# Nanobody mutants against a Chitinophagaceae CHRD domain protein

The starting design is a 117-residue nanobody that sits against a CHRD domain-containing protein from a Chitinophagaceae bacterium, using its framework as well as its CDR loops. All structures and binding effects here are computed, not measured.

Target: MSSRLFTPFNIFKSGVIRVLAFASISLSMATGCSKDDQLTLRNEEFPITAVAGSGVSGTVFIAENLDSTFTITVKLNSTVKDTVHIMNIYNSGQSGNADISVKLVDIIGTGSAAIGETKNITQIIQNTGNYESVNYDEVLRNSKTLKVFYSKNQPDSLIAMATVGR

Starting nanobody: QVQLQESGGGLVQAGGSLRLSCAASGSISSFDRTGWYRQAPGKQRELVAVITEGQIYDADSVKGRFTISRDNAKNTVYLQMDSLRPEDTAVYYCNAGYVGGIYADYWGQGTQVTVSS

Predicted starting complex, target first:
């Protein structure tokens, strides 16, 4: 039973970002089946640490998909009410637009925990500024920085970050 | 390149209603997120409402009074504003964006809403 991998991430369309819903979504499998036993999809997770006493922390998950794309899921343990948190993965420690490798979906801040899932990624921006087709291995090849900002209208106020990759 | 154009603003008495529209020059169904922000004189721009494929969120200051919706066939996002109050007076901006590795985020020019007492 263990839907430890939780599944599916969109089980909760109620106009409320779920605070605790952690279920399945699957993909699938086990009891679900055992999950596509013949193929083991890879994933890695990295901690997201609060910055400047923001109280916003969480985990980012990077998961390989069957079609060779990958999905990045950010789970924040808390959010700032009435905001839209901008999140990006940067090729360097800087936060300029030229440094963005992957733009992640925004997380709507309700004051509670929230999840933002960026599905089926096929391309990232490299340090050269060019788009490249990439896969799970390439997104993890070099250490990058995930940054979470206070709001879309205050995009310079960093509230959480993670080091992502190997 | 997508352009967003707001319309429907104007002067209205307190207690009245307005419906704002945001017409997009491209297919709105390809946006992951669309929303409305507002900025009153001397204040920071603030979130009013946002709609995604699976979620609608309204800020506390407008909850129960404003309703965001979208019509993919008309490439238009709406903000129905009911029970308007003088503190709703602001310039209202439409915002939309794609995500998924390729980022594009667009803002409209804004439309003025003035609520008189």
């Amino acid at each position: 039973m263990s839907s430890r991998l939780f599944t599916p991430f969109n089980i909760f369309k109620s106009g409320v970002i779920r605070v605790l819903a952690f279920a399945s979504i699957s993909l699938s499998m086990a009891t679900g089946c055992s999950k596509d036993d013949q193929l083991t999809l890879r994933n890695e997770e990295f901690p997201i640490t609060a910055v400047a006493g923001s109280g916003v922390s969480g985990t980012v998950f990077i998961a390989e998909n069957l079609d060779s794309t990958f999905t990045i899921t950010v789970k924040l343990n808390s959010t700032v009410k009435d905001t839209v948190h901008i999140m990006n993965i940067y090729n360097s420690g800087q936060s300029g637009n030229a440094d963005i490798s992957v733009k992640l979906v925004d997380i709507i801040g309700t004051g509670s925990a929230a999840i933002g899932e960026t599905k089926n990624i096929t391309q990232i921006i490299q340090n050269t500024g060019n788009y490249e087709s990439v896969n799970y291995d390439e997104v993890l090849r070099n250490s990058k920085t995930l940054k979470v900002f206070y709001s879309k209208n205050q995009p310079d106020s960093l509230i959480a970050m993670a080091t992502v990759g190997r | 390149q997508v352009q967003l154009q707001e319309s429907g603003g104007g002067l209205v008495q307190a207690g009245g209603s307005l419906r704002l529209s945001c017409a997009a020059s491209g297919s709105i169904s390809s946006f992951d997120r669309t929303g409305w922000y507002r900025q009153a004189p001397g204040k920071q721009r603030e979130l009013v409402a946002v709609i995604t494929e699976g979620q609608i969120y309204d800020a506390d200051s407008v909850k129960g009074r404003f309703t965001i919706s979208r019509d993919n066939a008309k490439n238009t996002v709406y903000l129905q504003m009911d029970s308007l109050r003088p503190e709703d007076t602001a310039v209202y901006y439409c915002n939309a964006g794609y995500v998924g590795g390729i980022y594009a985020d667009y803002w409209g020019q804004g439309t003025q809403v003035t609520v008189s007492s």

Numbering is sequential along each chain and follows no antibody scheme.

In CDR2, the binder's Tyr57 lies against the target's Asp82, Ile108 and Thr110. Binder residues Tyr37, Asn95 and Trp107 gather around the target's Lys152, which pairs with the binder's Asp105. Further salt bridges join binder Arg33 to target Asp106 and binder Asp60 to target Lys81. CDR3 also reaches the target's Lys103, Val105 and Tyr131.

Each mutant is made from and compared with the current lead, initially this design.

## D105Q

The predicted effect of D105Q is a large decrease in binding. Asp105 in CDR3 forms a salt bridge with the target's Lys152, and with glutamine the nanobody has no reliable placement. An amide can still hydrogen-bond, so the missing charge is the likely cause.

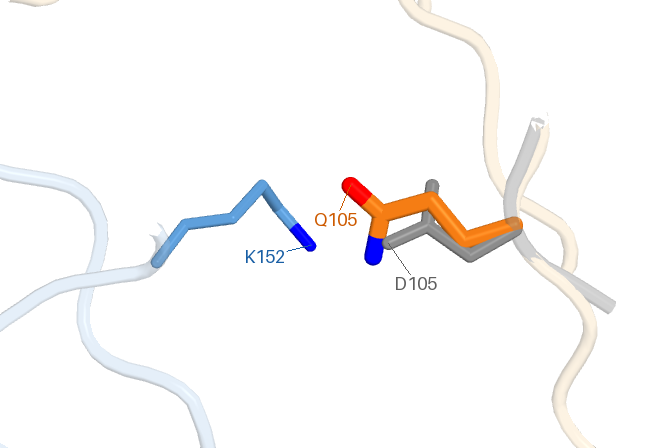
D105Q beside target Lys152, with the old side chain gray, the new one orange and target residues blue. Throughout, dashed lines are the polar contacts of just the one model drawn; some don't hold up in repeat predictions, and the text doesn't count them.

## Y57K

Modelled against the target, Y57K shows a large loss in affinity. Tyr57 hydrogen-bonds to the side chain and backbone of target Asp82 while packing against that residue, Ile108 and Thr110. The mutant finds no convincing fit, suggesting that a positive charge near Asp82 cannot replace the ring and hydroxyl.

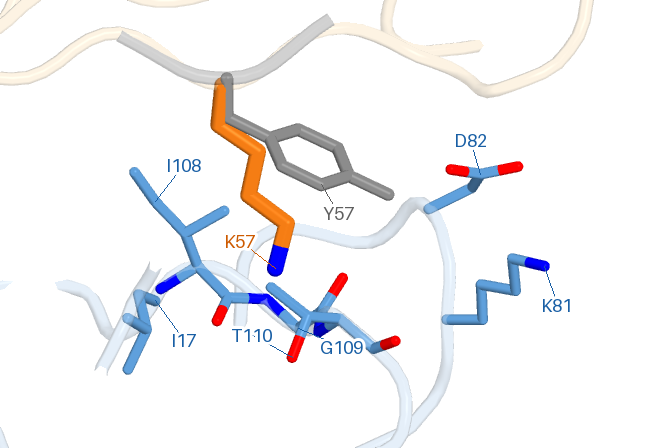
Y57K with target Asp82, Ile108 and Thr110.

## G101V

Predicted affinity after G101V turns out higher. Gly101 in CDR3 only grazes the target's Val102, Lys103, Ile121 and Gln123, and valine makes no lasting contact, although framework Leu47 gains packing against target Asp82. These contacts do not clearly explain the gain. The mutant becomes the current lead.

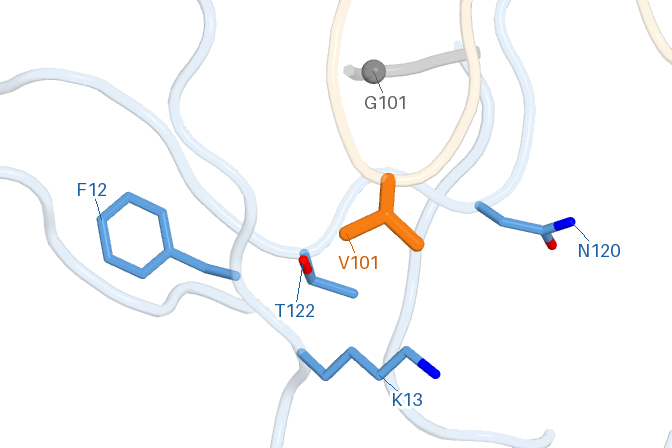
G101V with target Phe12, Lys13, Asn120 and Thr122.

## R33Y/Y57Q/N95D

With R33Y/Y57Q/N95D built in, the nanobody is expected to be a much looser partner. The changes remove the salt bridge from Arg33 to target Asp106, take away the Tyr57 ring and put an acid where Asn95 brushes target Lys152. No dependable complex emerges; Tyr57 is a suspect, but is not isolated here.

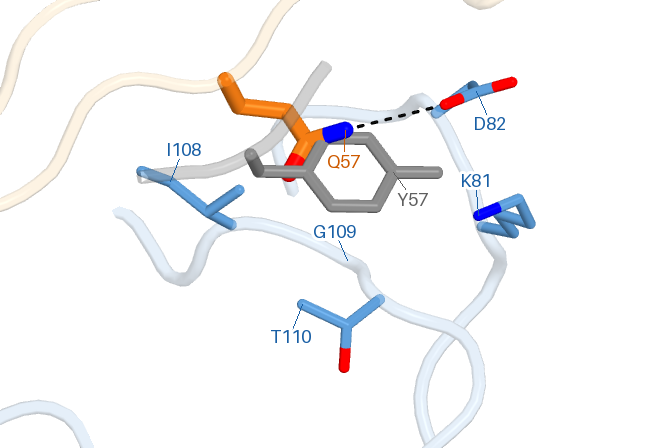
Y57Q with target Lys81, Asp82 and Ile108.

## N95K/Y106T

In the model, N95K/Y106T appears a far weaker binder. In CDR3, Asn95 lightly touches target Lys152 and Tyr106 has no stable contact. The mutant's position is uncertain. Repulsion between the two lysines is plausible, though losing Tyr106 could also disturb the loop.

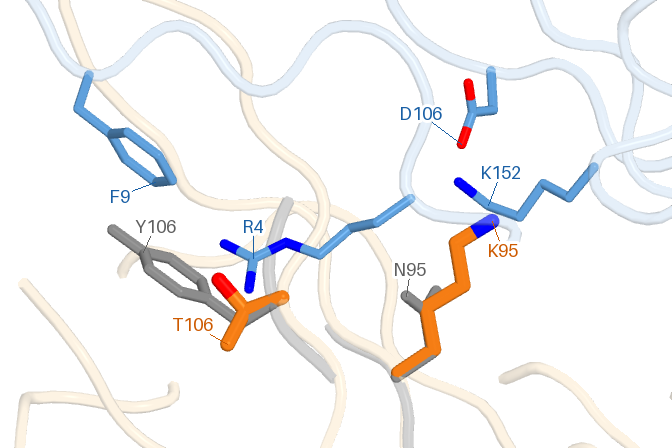
N95K/Y106T with target Asp106 and Lys152.

## V99A/G100K

The computed effect of V99A/G100K is a large increase in binding. Val99 packs against target Val105, while the smaller alanine reaches both Leu104 and Val105. Gly100 has no regular contact, whereas Lys100 forms a main-chain hydrogen bond with target Lys103, packs against Thr118 and Ile121, and bonds to the backbone of Lys119 and Asn120. Together the changes seem to seat CDR3 closer to the target strand, and both carry forward.

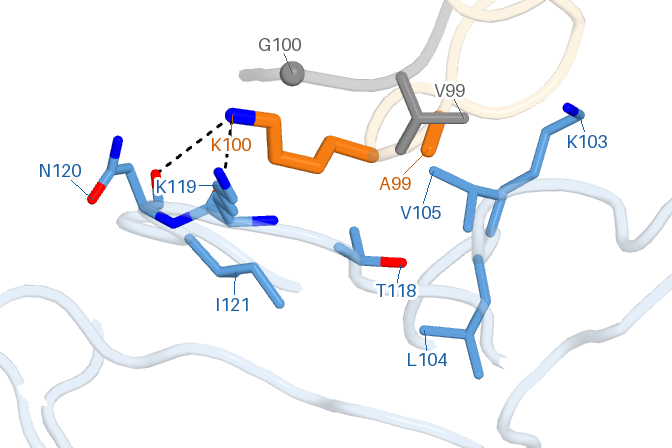
V99A/G100K with target Lys103, Leu104, Val105, Thr118 and Ile121.

## Y57K again

Modelled on this lead, Y57K gives a large loss in affinity. Tyr57 still bridges the target's Asp82, Ile108 and Thr110, and lysine again leaves the binder without a credible position. The added CDR3 contacts apparently cannot compensate.

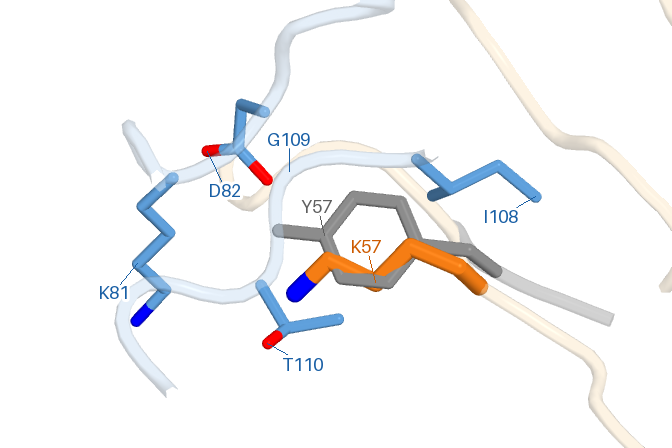
Y57K with target Lys81, Asp82, Ile108 and Thr110.

## Y57R/I102R

Affinity following Y57R/I102R is predicted to be much lower. Besides replacing Tyr57, the mutant loses Ile102, which packs against the target's Ile100 and Ile125 and makes a backbone hydrogen bond to Tyr131. No clear binding mode remains. Both arginines bring charge to partly nonpolar surfaces, so either could be responsible.

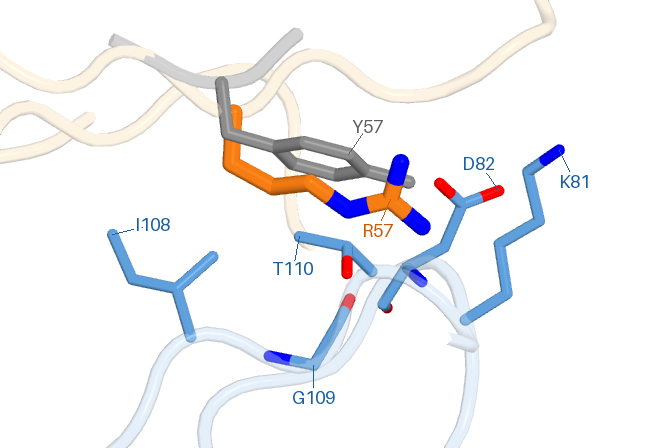
Y57R with target Asp82, Ile108 and Thr110.

## I102R/Y103T/D105A

If I102R/Y103T/D105A is introduced, the target is expected to find a far looser partner. Tyr103 has no persistent contact in this lead, but the other changes remove the Ile102 side chain and the salt bridge to target Lys152. The complex cannot be placed with confidence. Judging by D105Q, losing the acid might be enough.

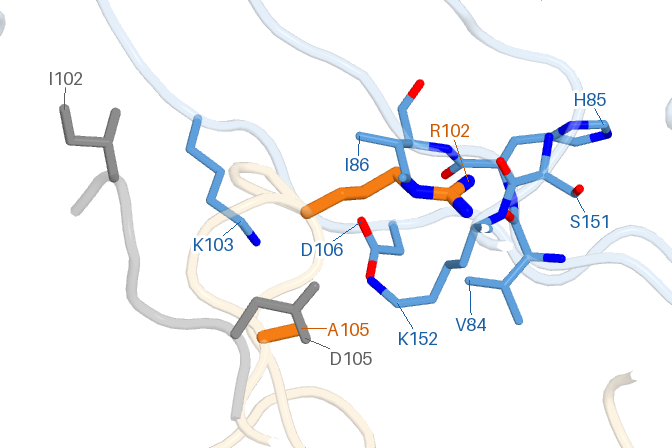
I102R and D105A with target Lys103, Asp106 and Lys152.

## I102E

The I102E mutant, modelled with the target, is seemingly a weaker binder. Glutamate gives up isoleucine's packing against target Ile100 and Ile125 and only skims Tyr131. A carboxylate probably suits this hydrophobic patch poorly.

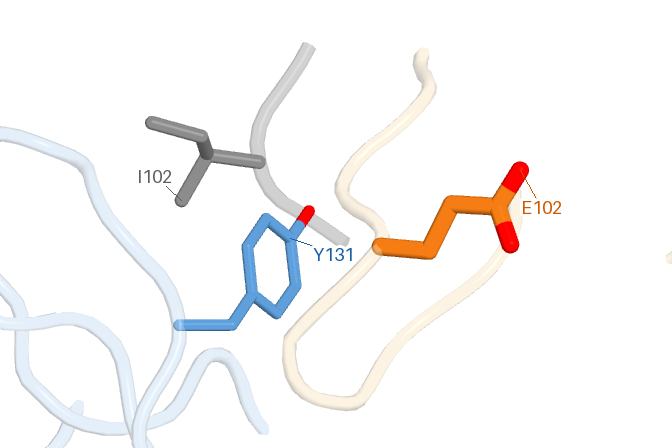
I102E with target Tyr131.

## A99S/D105Y

For A99S/D105Y, the predicted change in binding is a steep decrease. Serine puts a hydroxyl where Ala99 meets target Leu104 and Val105, and tyrosine cannot form the salt bridge to Lys152. No trustworthy arrangement results, as with the other mutants lacking Asp105, though serine may contribute.

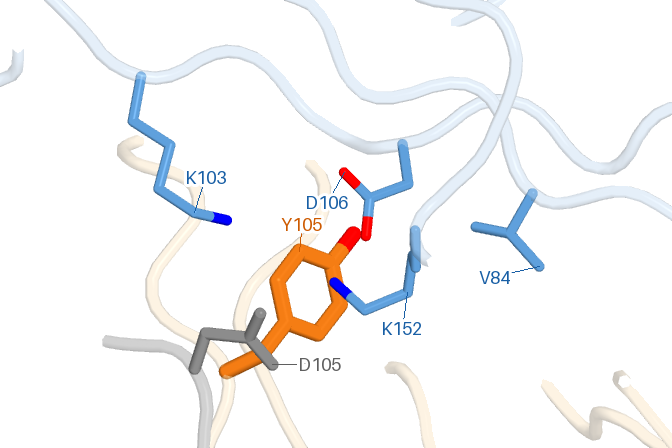
D105Y with target Lys103, Asp106 and Lys152.

## Y57D/Y98W

Set against the target, Y57D/Y98W shows a large computed loss in affinity. Aspartate replaces the Tyr57 ring with a like charge beside target Asp82, and tryptophan enlarges Tyr98, which has a backbone hydrogen bond to target Lys103. The binding mode is unresolved, and loss of Tyr57 is the likelier cause.

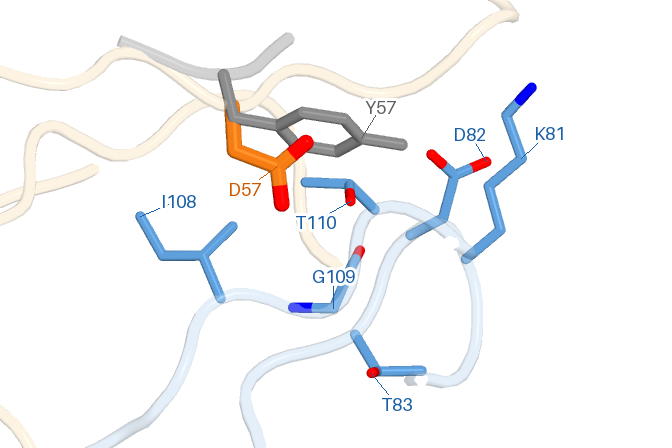
Y57D with target Asp82, Ile108 and Thr110.

## R33T/G97Y

Modelled affinity after R33T/G97Y comes out higher. Arg33 in CDR1 pairs with target Asp106 but sits close to the positive Lys103 and Lys152; threonine sheds both attraction and repulsion, just grazing Asp106. Where Gly97 has no steady partner, tyrosine lies along target residues Lys103 to Asp106 and hydrogen-bonds to the Leu104 backbone. Framework Arg45 also gains packing against target Asn153. Less repulsion, more packing or both may explain the gain, and the pair joins the lead.

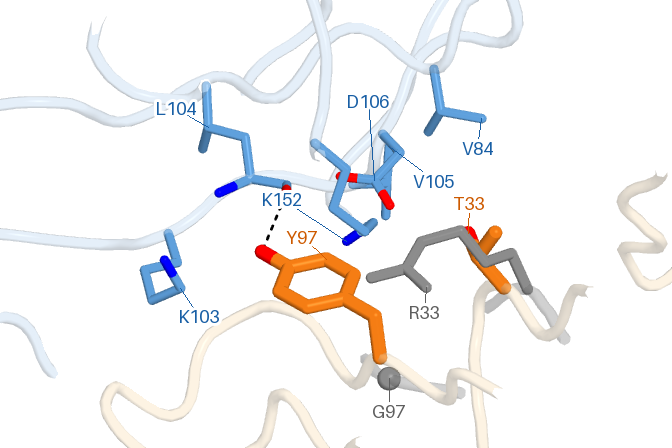
R33T/G97Y with target Lys103, Leu104, Asp106 and Lys152.

## Y98R/K100G/I102N

Engineering in Y98R/K100G/I102N is predicted to give the target a tighter partner. Neither tyrosine nor arginine at 98 holds a contact. Gly100 loses lysine's contacts with target Thr118, Lys119 and Ile121 but keeps the main-chain bond to Lys103. Asn102 gives up isoleucine's packing and merely brushes target Tyr131, while the binder's Val101 now packs against target Val102, Gln123 and Ile124. The loop seems to shift so that Val101 takes over the hydrophobic role. No single change can be credited, and all three carry forward.

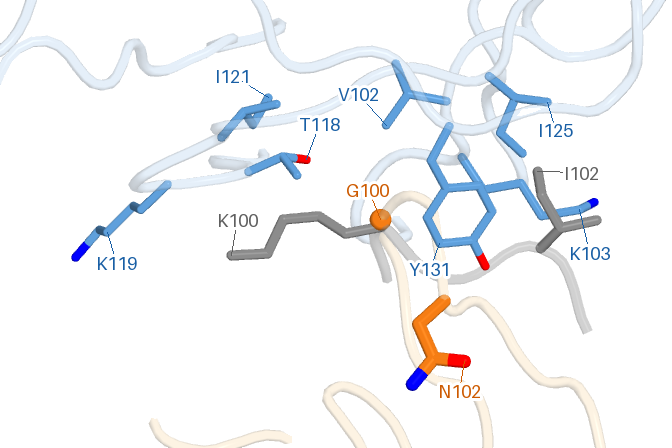
K100G and I102N with target Val102, Lys103, Ile125 and Tyr131.

## G54S/Q55M

In the modelled complex, G54S/Q55M seems little different as a binder. Neither glycine nor serine at CDR2 position 54 engages the target, and methionine rests against target Ile108 as Gln55 does. The lead stays as it is.

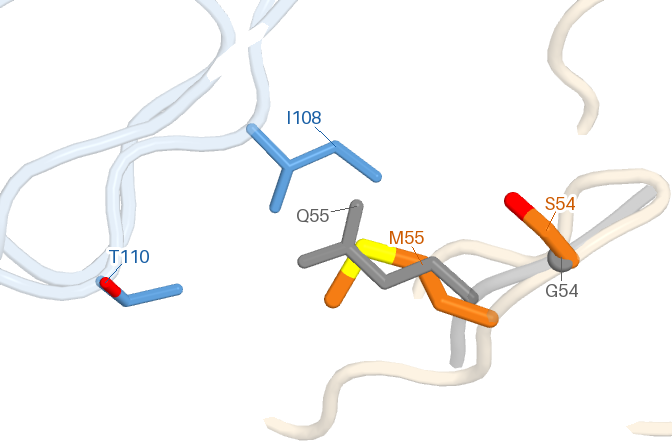
G54S/Q55M with target Ile108 and Thr110.

## A99D/G100K

The predicted result of A99D/G100K is a sharp decrease in binding. Asp99 abandons alanine's contacts with target Leu104 and Val105 for Lys103. Lys100 lacks glycine's main-chain bond and hardly touches target Lys119. Binder residues Asp32, Arg45 and Ala59 lose contacts too. Since an earlier lead accommodates Lys100, the charge at 99 is the likelier problem, although the surrounding loop now differs.

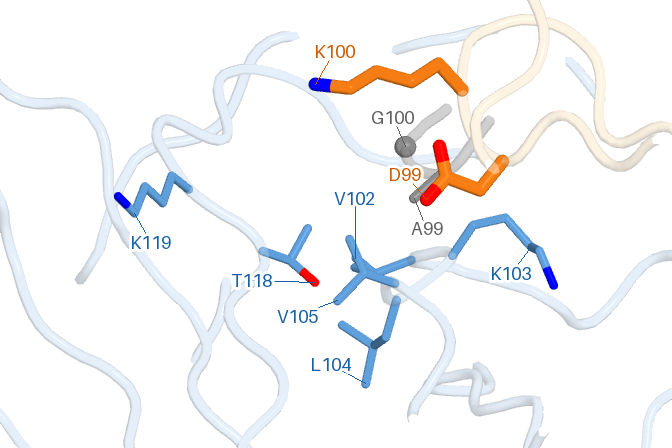
A99D/G100K with target Lys103, Leu104, Val105 and Lys119.

## Q55M/Y97S

Modelled against the target, Q55M/Y97S shows about the same affinity. Met55 keeps the contact with target Ile108. Ser97 trades the ring's packing and bond to target Leu104 for hydrogen bonds to Asp106 and Lys152. Elsewhere, binder Tyr57, Asn95 and Tyr103 gain contacts while Tyr37, Ala59 and Asp60 lose some. The exchanges appear to balance, and neither change is kept.

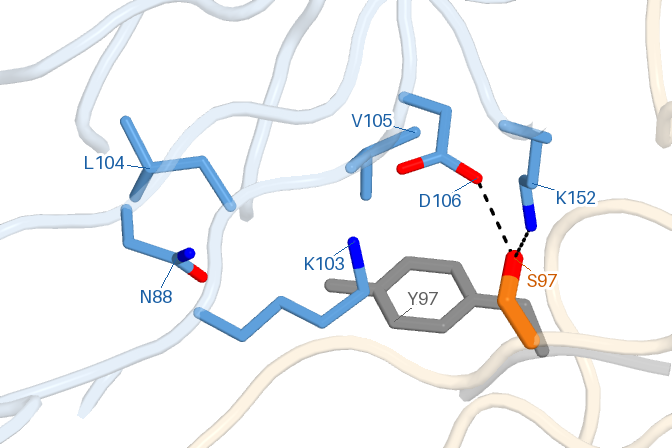
Y97S with target Leu104, Asp106 and Lys152.

## What this target wants

The best design carries R33T/G97Y/Y98R/V99A/G101V/I102N. It has a confidently modelled interface and is predicted to bind far better than the start.

Final nanobody: QVQLQESGGGLVQAGGSLRLSCAASGSISSFDTTGWYRQAPGKQRELVAVITEGQIYDADSVKGRFTISRDNAKNTVYLQMDSLRPEDTAVYYCNAYRAGVNYADYWGQGTQVTVSS

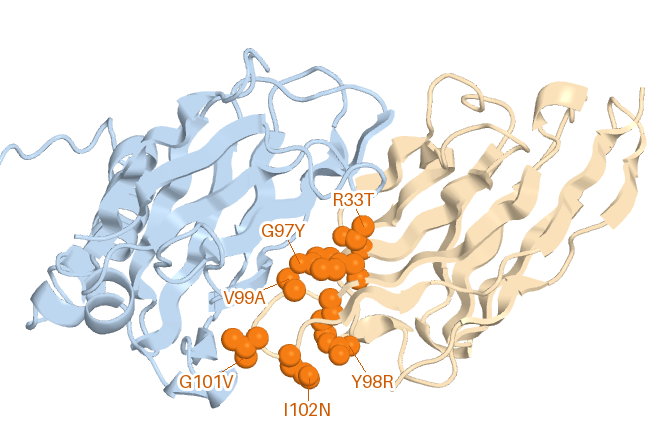
The whole final complex, with the target pale blue, the binder pale orange and side chains that differ from the start as orange spheres.

The predictions favor two binder anchors: Tyr57, with its ring and hydroxyl against target Asp82, Ile108 and Thr110, and an acid at 105 facing target Lys152. Framework residues Tyr37, Arg45, Leu47, Asp60 and Trp107 surround them with contacts, though none is varied here.

In CDR3, the models favor a small nonpolar residue at 99 against target Leu104 and Val105, a main-chain bond from 100 to target Lys103, and a hydrophobic side chain near target Ile125 and Tyr131, supplied by Ile102 or, finally, Val101. Position 97 accepts tyrosine's packing or serine's hydrogen bonds, positions 54 and 55 tolerate the changes tried, and the Arg33 salt bridge appears dispensable.

They argue against replacing either anchor and against glutamate at 102. Charges at 95 or 99 and arginine at 102 also look unfavorable, but that evidence comes only from combined changes.